Substitutions in a minibinder against a Ruthenibacterium DUF6673 protein

The target is a DUF6673 domain-containing protein from Ruthenibacterium.

Target sequence: MATIKVLDTELELDLLDADELEKVDAALQAVEGDAQQDPALSQADNMRKQVGAVRKAFDTIFGEGTGLRVMGEKNHLGVALTAFAQLTDAVQTQRAEFERSISSIKAKYSPNRAQRRAAAKK

Starting binder: SEELRRMVEILERYVEKDLIRPELSFFAAVAQFLIINLEKKGDKLTEEEREQLKKLRVAYERFQRKLQ

Predicted complex (target, then binder):
């Protein structure tokens, strides 16, 4: 269980929980389509669409109302960019930590010979 | 603008980390939106906006290449 911070809000995210991983994968996959520029919409309406896509992703992952709590009511693209980047950073951090744990296990069973020889010579 | 600078920083950071996954295509969608709207201004772009557009296009193209 890990606490992540998005803007001024703390959220709980644990990607070793299969249900949480499934929600994150679904939400992040959906955000691309939800955020696609529509040439039939004004610049402002496309911006609202893109901000709304991020709010929806937070709601999918953390529950209804989370996007509003994290991002507020303003359709501000800079806020959405920052919030989504912080979310994706947290997701990638948890994935990288798992990958690093796997690599550490491999290093124990197939150790770096130079590093081991240096330690043995102490 | 701050939003353009932030967009470039985000794109460059993910390219540098080599951790670009398909779900990060949201950033490509926003970058494309910003590029399209800046290019519509044409000769009305400020010198700052012209420099930011150049950086954004480079960052966007690098990011898109990594998405594939």
């Amino acid at each position: 269980m890990a606490t992540i911070k998005v803007l001024d809000t703390e959220l709980e995210l644990d990607l070793l929980d299969a249900d949480e991983l499934e929600k994150v994968d679904a939400a992040l996959q959906a955000v691309e389509g939800d955020a696609q520029q529509d040439p039939a919409l004004s610049q402002a309406d496309n911006m609202r669409k893109q901000v709304g896509a991020v709010r929806k992703a937070f709601d999918t992952i953390f529950g209804e109302g989370t996007g509003l709590r994290v991002m507020g009511e303003k359709n501000h693209l800079g806020v959405a960019l920052t919030a989504f980047a912080q979310l994706t950073d947290a997701v990638q951090t948890q994935r990288a930590e798992f990958e690093r744990s796997i690599s550490s296990i491999k290093a124990k069973y197939s150790p770096n010979r130079a590093q081991r020889r240096a330690a043995a010579k102490k | 603008s701050e939003e353009l600078r932030r967009m470039v920083e985000i794109l460059e950071r993910y390219v540098e980390k080599d951790l670009i996954r398909p779900e990060l295509s949201f950033f490509a969608a926003v970058a494309q939106f910003l590029i399209i709207n800046l290019e519509k201004k044409g000769d009305k772009l400020t010198e700052e906006e012209r420099e930011q557009l150049k950086k954004l296009r480079v960052a966007y193209e690098r990011f898109q290449r990594k998405l594939q």

All structures and outcomes here are computed, with effects on binding inferred from scored models of the complex rather than measured.

(1) V30S+F33Q alters the second helix of the starting binder, the first parent. V30 rests against target L77 and L81, and F33 against target Q37, Q43, N46, M47 and Q50. The design is far inferior by the score. No reliable complex is predicted, probably because two polar side chains bury less nonpolar surface.

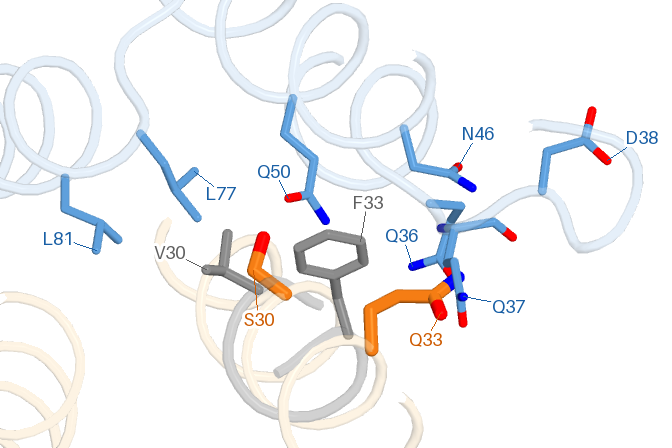
V30S+F33Q, overlaid on the parent's pose near target Q37, Q50, L77 and L81, with old side chains gray, new ones orange and target residues blue. The close-ups each come from a single predicted structure, whose polar contacts are dashed; the text counts only contacts that most of the models share.

(2) R21W+V30L+F33Q changes the same two positions and binder R21, which lies against the like-charged target R95. By the score, it falls far below the parent. Its placement is uncertain. Both designs so far share F33Q, making that substitution a suspect, although neither isolates it.

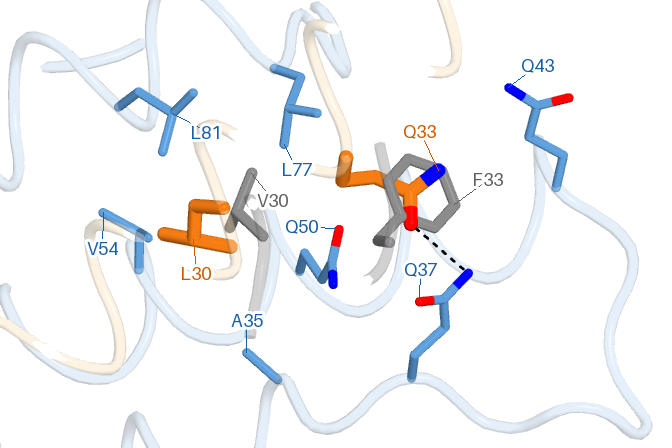
V30L and F33Q near target Q37, Q50, L77 and L81.

(3) M7F+Y14L+N37D replaces the binder's M7, which touches target L81; Y14, which hydrogen-bonds to target T88, D89 and the A85 backbone; and N37, which touches target Q43. The score marks it as much inferior. Without a dependable model, contacts cannot show which substitution is responsible.

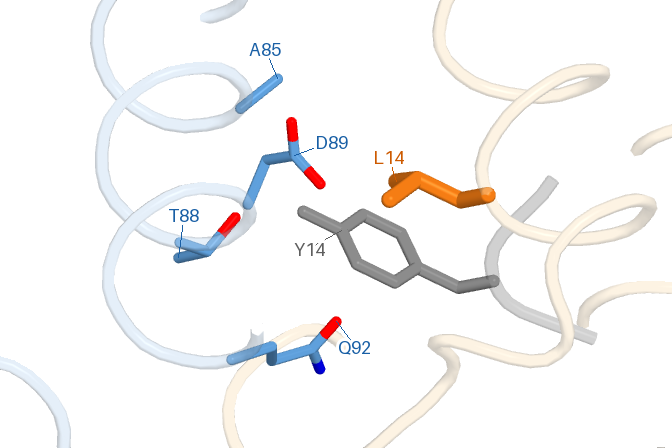
Y14L beside target A85, T88, D89 and Q92.

(4) E3S+I20V changes binder E3, which grazes target H76, G78 and L81, and I20, a loop residue without a persistent contact. This design is superior by the score and becomes the parent. S3 hydrogen-bonds to the target's G78 backbone, while V20 remains free. A short hydroxyl side chain may suit the exposed backbone at glycine, though I20V could also contribute.

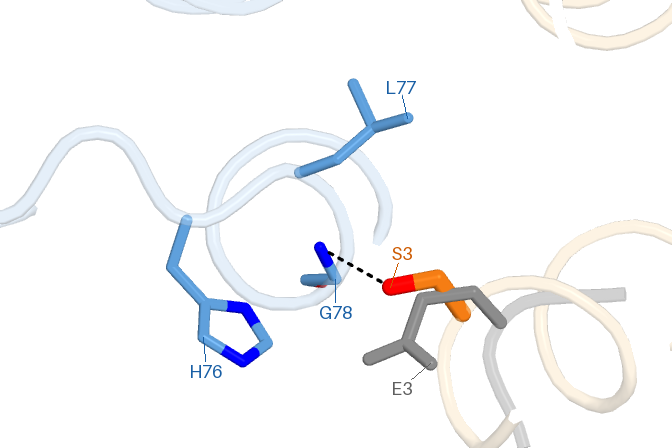
E3S beside target H76, L77 and G78.

(5) L24N+N37D removes binder L24 from against target T88 and N37 from against target Q43. The result is greatly inferior by the score. N24 only brushes T88, while D37 gains a hydrogen bond to Q43 and binder F26 reaches target L81. These gains do not explain the decline; a polar group at 24 or a charge at 37 may be costly to bury.

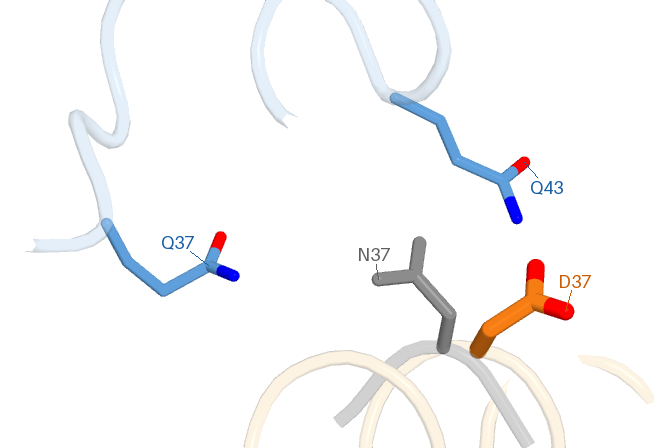
N37D near target Q37 and Q43.

(6) R13I+L24F replaces binder R13, the salt-bridge partner of target D89, and L24, next to target T88. It proves far inferior by the score, with no settled binding mode. Isoleucine cannot pair with aspartate, and phenylalanine may crowd position 24, so either could be at fault.

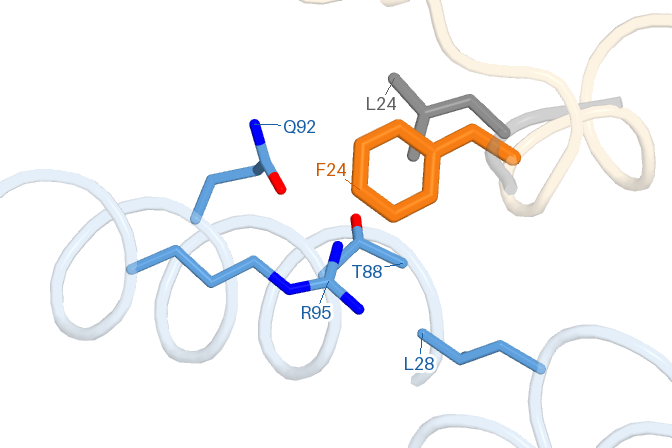
L24F among target L28, T88, Q92 and R95.

(7) I10L+I36P alters binder I10, which lies on target L81, and I36, which skims target Q37. The score places it well below the parent, a large loss. L10 shifts to target A85, P36 has no lasting contact, and binder F33 loses target Q50. Proline lacks a backbone hydrogen-bond donor and plausibly distorts the helix carrying F33.

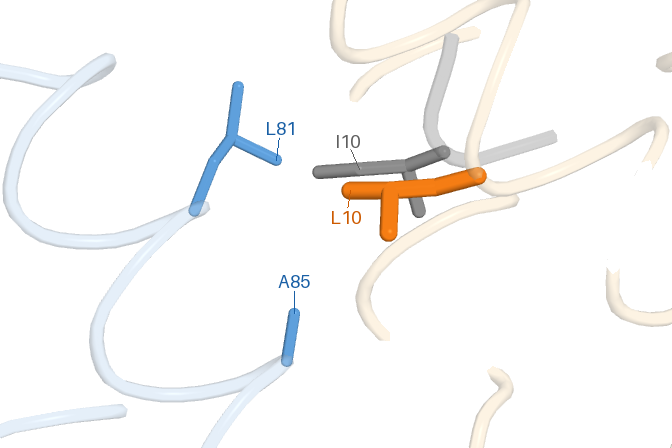
I10L near target L81 and A85.

(8) L19F+F33I+L34E changes three binder residues. L19 makes a backbone hydrogen bond to target Q92, F33 fills the site between target Q37, M47, Q50 and L77, and L34 grazes L77. This design is much inferior by the score, and its docking is unresolved. A charge beside L77 or a branched side chain at 33 may fit poorly.

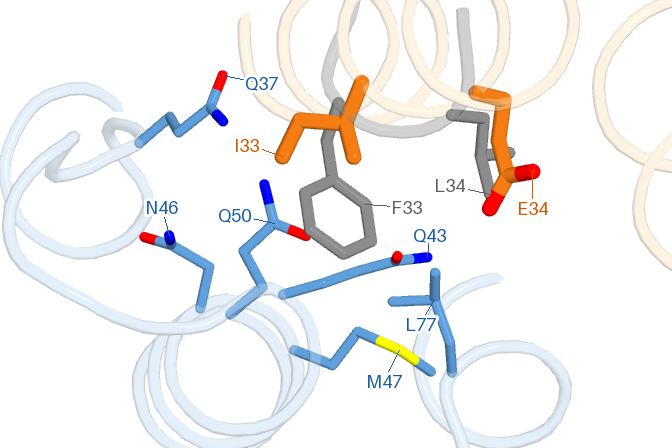
F33I and L34E near target Q37, M47, Q50 and L77.

(9) L24A+F27D replaces binder L24, against target T88, and F27, against target L81, F84 and A85. By the score it is far inferior, and no trustworthy complex emerges. Burying aspartate in this hydrophobic patch is the likeliest cost, perhaps compounded by a cavity at 24.

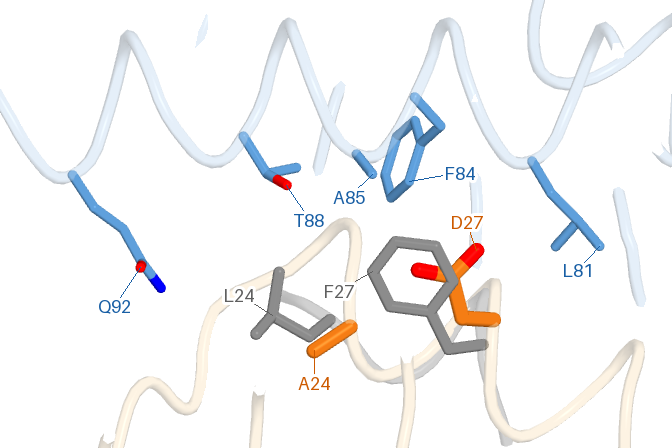
L24A+F27D, overlaid on the parent's pose near target L81, F84, A85 and T88.

(10) S3D+M7L+F27Y alters the binder's S3, bonded to the target G78 backbone; M7, on target L81; and F27, on target L81, F84 and A85. The combination is inferior by the score. Y27 keeps its packing and adds hydrogen bonds to target T88 and the F84 and A85 backbone. However, D3 merely touches G78, L7 hardly reaches L81, and binder I10 loses L81. The first helix's looser fit may outweigh the new bonds.

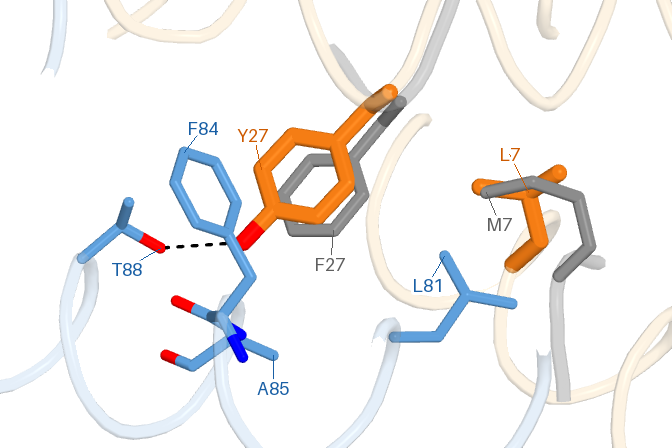
M7L and F27Y near target L81, F84, A85 and T88.

(11) Y14M+K17M+L19T replaces binder Y14, hydrogen-bonded to target A85, T88 and D89; K17, which has no stable contact; and L19, whose backbone bonds to target Q92. The design is far superior by the score and is adopted as parent. M14 lies on A85 and T88, M17 covers D89 and Q92, and T19 makes only glancing contacts. Binder M7 gains target L77 and G78, and I10 gains T82, although binder R6 loses its bond to T82 and L24 leaves T88. Flexible nonpolar side chains seem to seat the first helix more closely, but no single substitution can be credited.

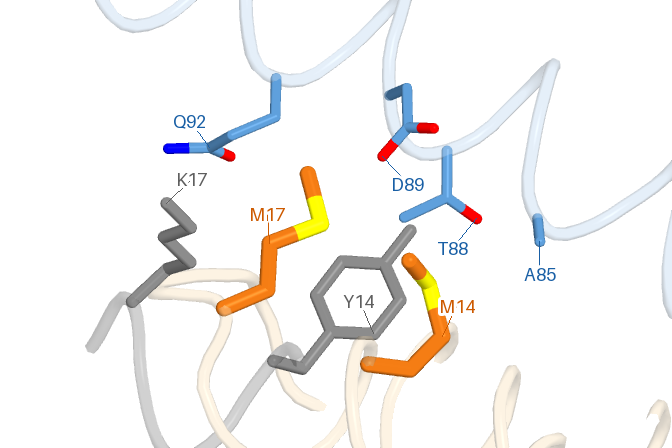
Y14M and K17M along target A85, T88, D89 and Q92.

(12) M14W+F33H changes binder M14, on target A85 and T88, and F33, on target Q37, Q43, N46, M47 and L77. The score rates it inferior. W14 spreads onto target D89 and Q92, which binder M17 loses, while H33 hydrogen-bonds to Q37 and trades N46 for Q50. Tryptophan may simply displace a useful neighbor, and histidine offers less hydrophobic surface.

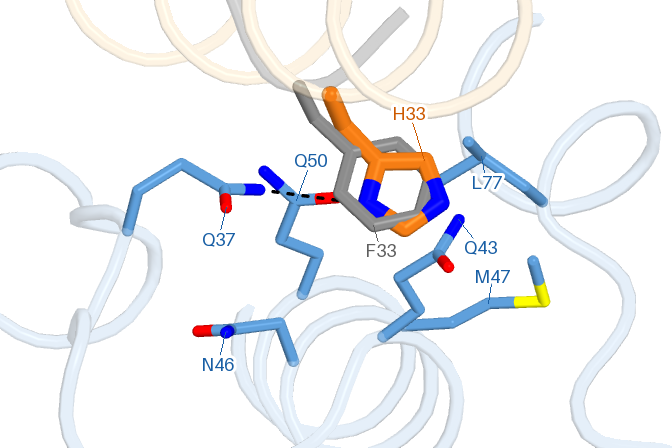
F33H among target Q37, Q43, M47, Q50 and L77.

(13) P22L+F26T+L34I replaces binder P22, on target L28; F26, on target V31, A35, V54 and F84; and L34, marginally touching target L77. It is greatly inferior by the score, with no credible docked structure. Threonine is probably too small and polar for the pocket F26 fills, though the other substitutions may contribute.

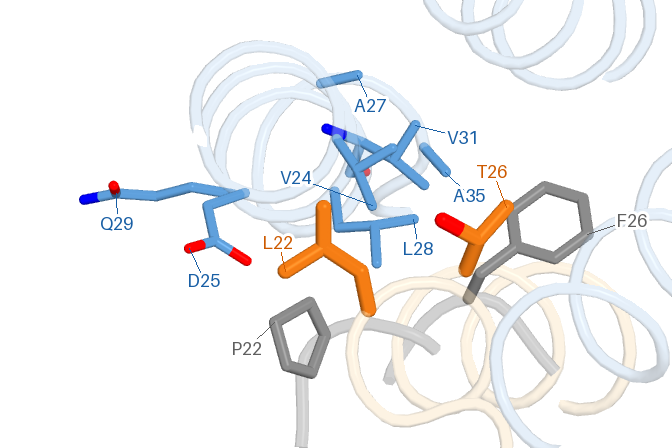
P22L and F26T, overlaid on the parent's pose near target L28, V31 and A35.

(14) R21K+F27I changes binder R21, now salt-bridged to target E32, and F27, which spans target L81, F84, A85 and T88. The score finds this design far inferior. K21 preserves the salt bridge, whereas I27 retains only F84. Hydrophobicity alone thus appears insufficient at 27 without a ring's reach.

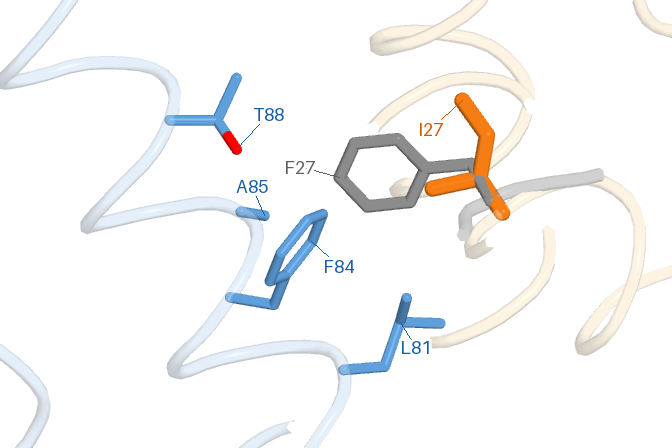
F27I near target L81, F84, A85 and T88.

(15) N37S+A59L alters binder N37, against target Q43, and A59, in the third helix with no regular target contact. Superior by the score, this design becomes the parent. S37 hydrogen-bonds to Q43, L59 stays off the interface, and binder V30 loses target L77. D37 made a bond to Q43 too, so serine's small size and neutrality may matter more, or L59 may stabilize the binder's fold.

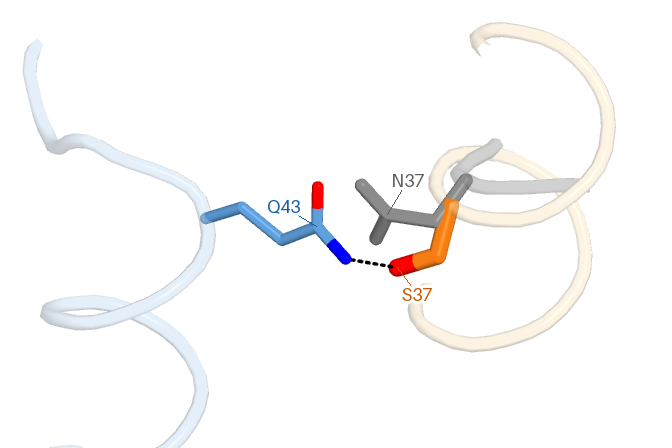
N37S beside target Q43.

(16) D18Y+E23N+F27V replaces binder D18, which brushes target Q92; E23, which lies on target L28, F84 and T88 and pairs with R95; and F27, on the patch around F84. The outcome is inferior by the score. Y18 reaches F84 and hydrogen-bonds to T88, but N23 and V27 keep only faint contacts, and binder M14 loses T88. The new tyrosine may partly compensate for the missing ring at 27.

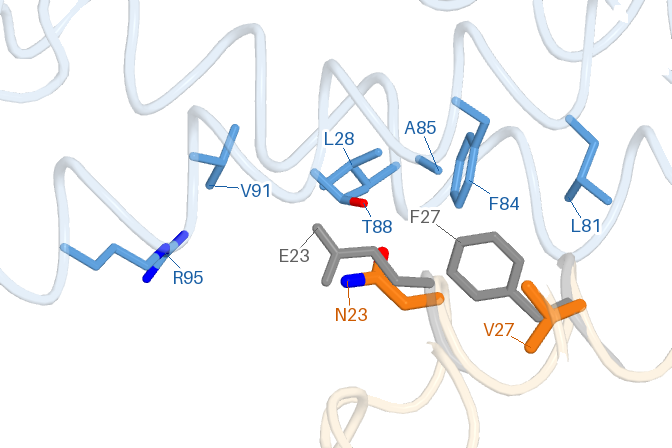
E23N and F27V near target L28, L81, F84, T88 and R95.

(17) E23R+F26K+F33M changes binder E23, paired with target R95; F26, in the pocket at target V31 and F84; and F33, beside target M47. By the score it is much inferior, and the model cannot place it reliably. Lysine in a hydrophobic pocket and arginine facing R95 are both plausible causes.

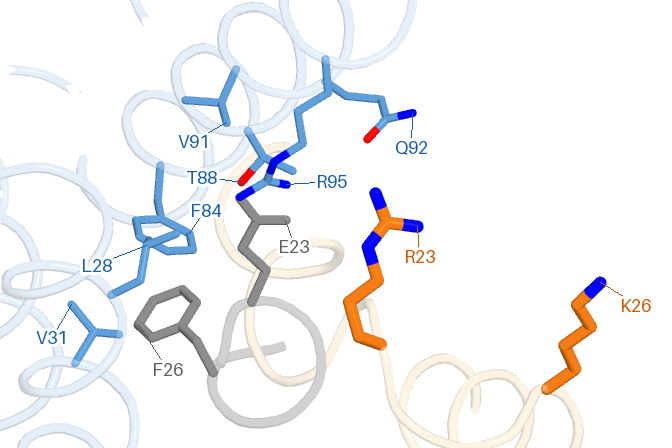
E23R and F26K, overlaid on the parent's pose near target V31, F84 and R95.

(18) E23D+F33L shortens binder E23, on target L28, F84, T88 and R95, and replaces F33, on target Q37, Q43, N46, M47, Q50 and L77. The score leaves it about level with the parent, which is retained. D23 touches only T88 and loses the salt bridge. L33 keeps Q37, N46, M47 and Q50, while binder V30 and L34 take up L77. Neither that bridge nor a ring at 33 therefore seems indispensable.

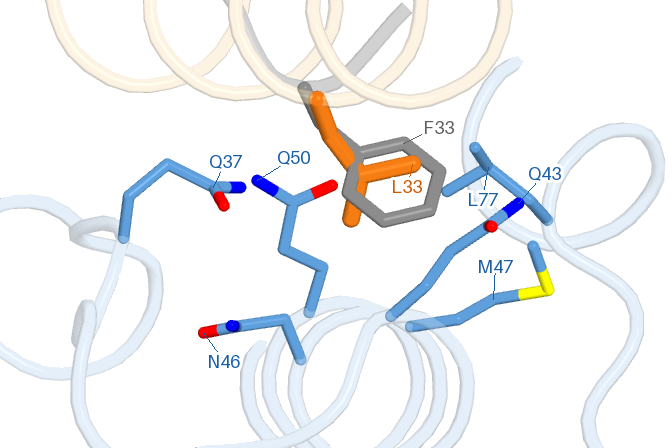
F33L among target Q37, N46, M47, Q50 and L77.

The best binder overall is design 15, carrying E3S+Y14M+K17M+L19T+I20V+N37S+A59L. It is far superior to the start by the score, and its interface is predicted with confidence.

Final binder: SESLRRMVEILERMVEMDTVRPELSFFAAVAQFLIISLEKKGDKLTEEEREQLKKLRVLYERFQRKLQ

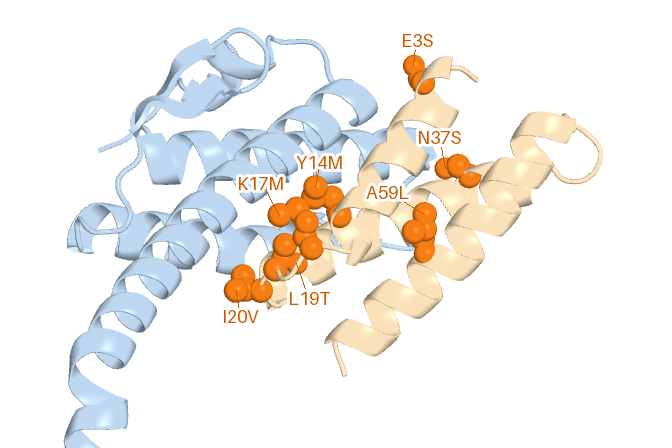
The final complex, with the target pale blue, the binder pale orange and side chains that differ from the start as orange spheres.

The predictions favor a hydrophobic center on the binder's second helix: F26 against target V31, A35, V54 and F84, F27 across L81, F84, A85 and T88, and V30 on L81. Binder position 33 suits phenylalanine, or apparently leucine, beside target M47 and Q50. From the first helix and following loop, M7, I10, L11, M14 and M17 supply nonpolar cover from target L77 to Q92. At the edges, the favored designs have serine at binder positions 3 and 37, R13 opposite target D89, and an acid at 23, whose bridge to target R95 appears optional.

The predictions disfavor charged or small side chains at binder positions 26 and 27, glutamine at 33, aspartate at 37, proline at 36 and replacement of L24. These cautions rest on combined substitutions, so each is an inference. Added hydrogen bonds do not rescue predicted binding in designs that also give up hydrophobic packing.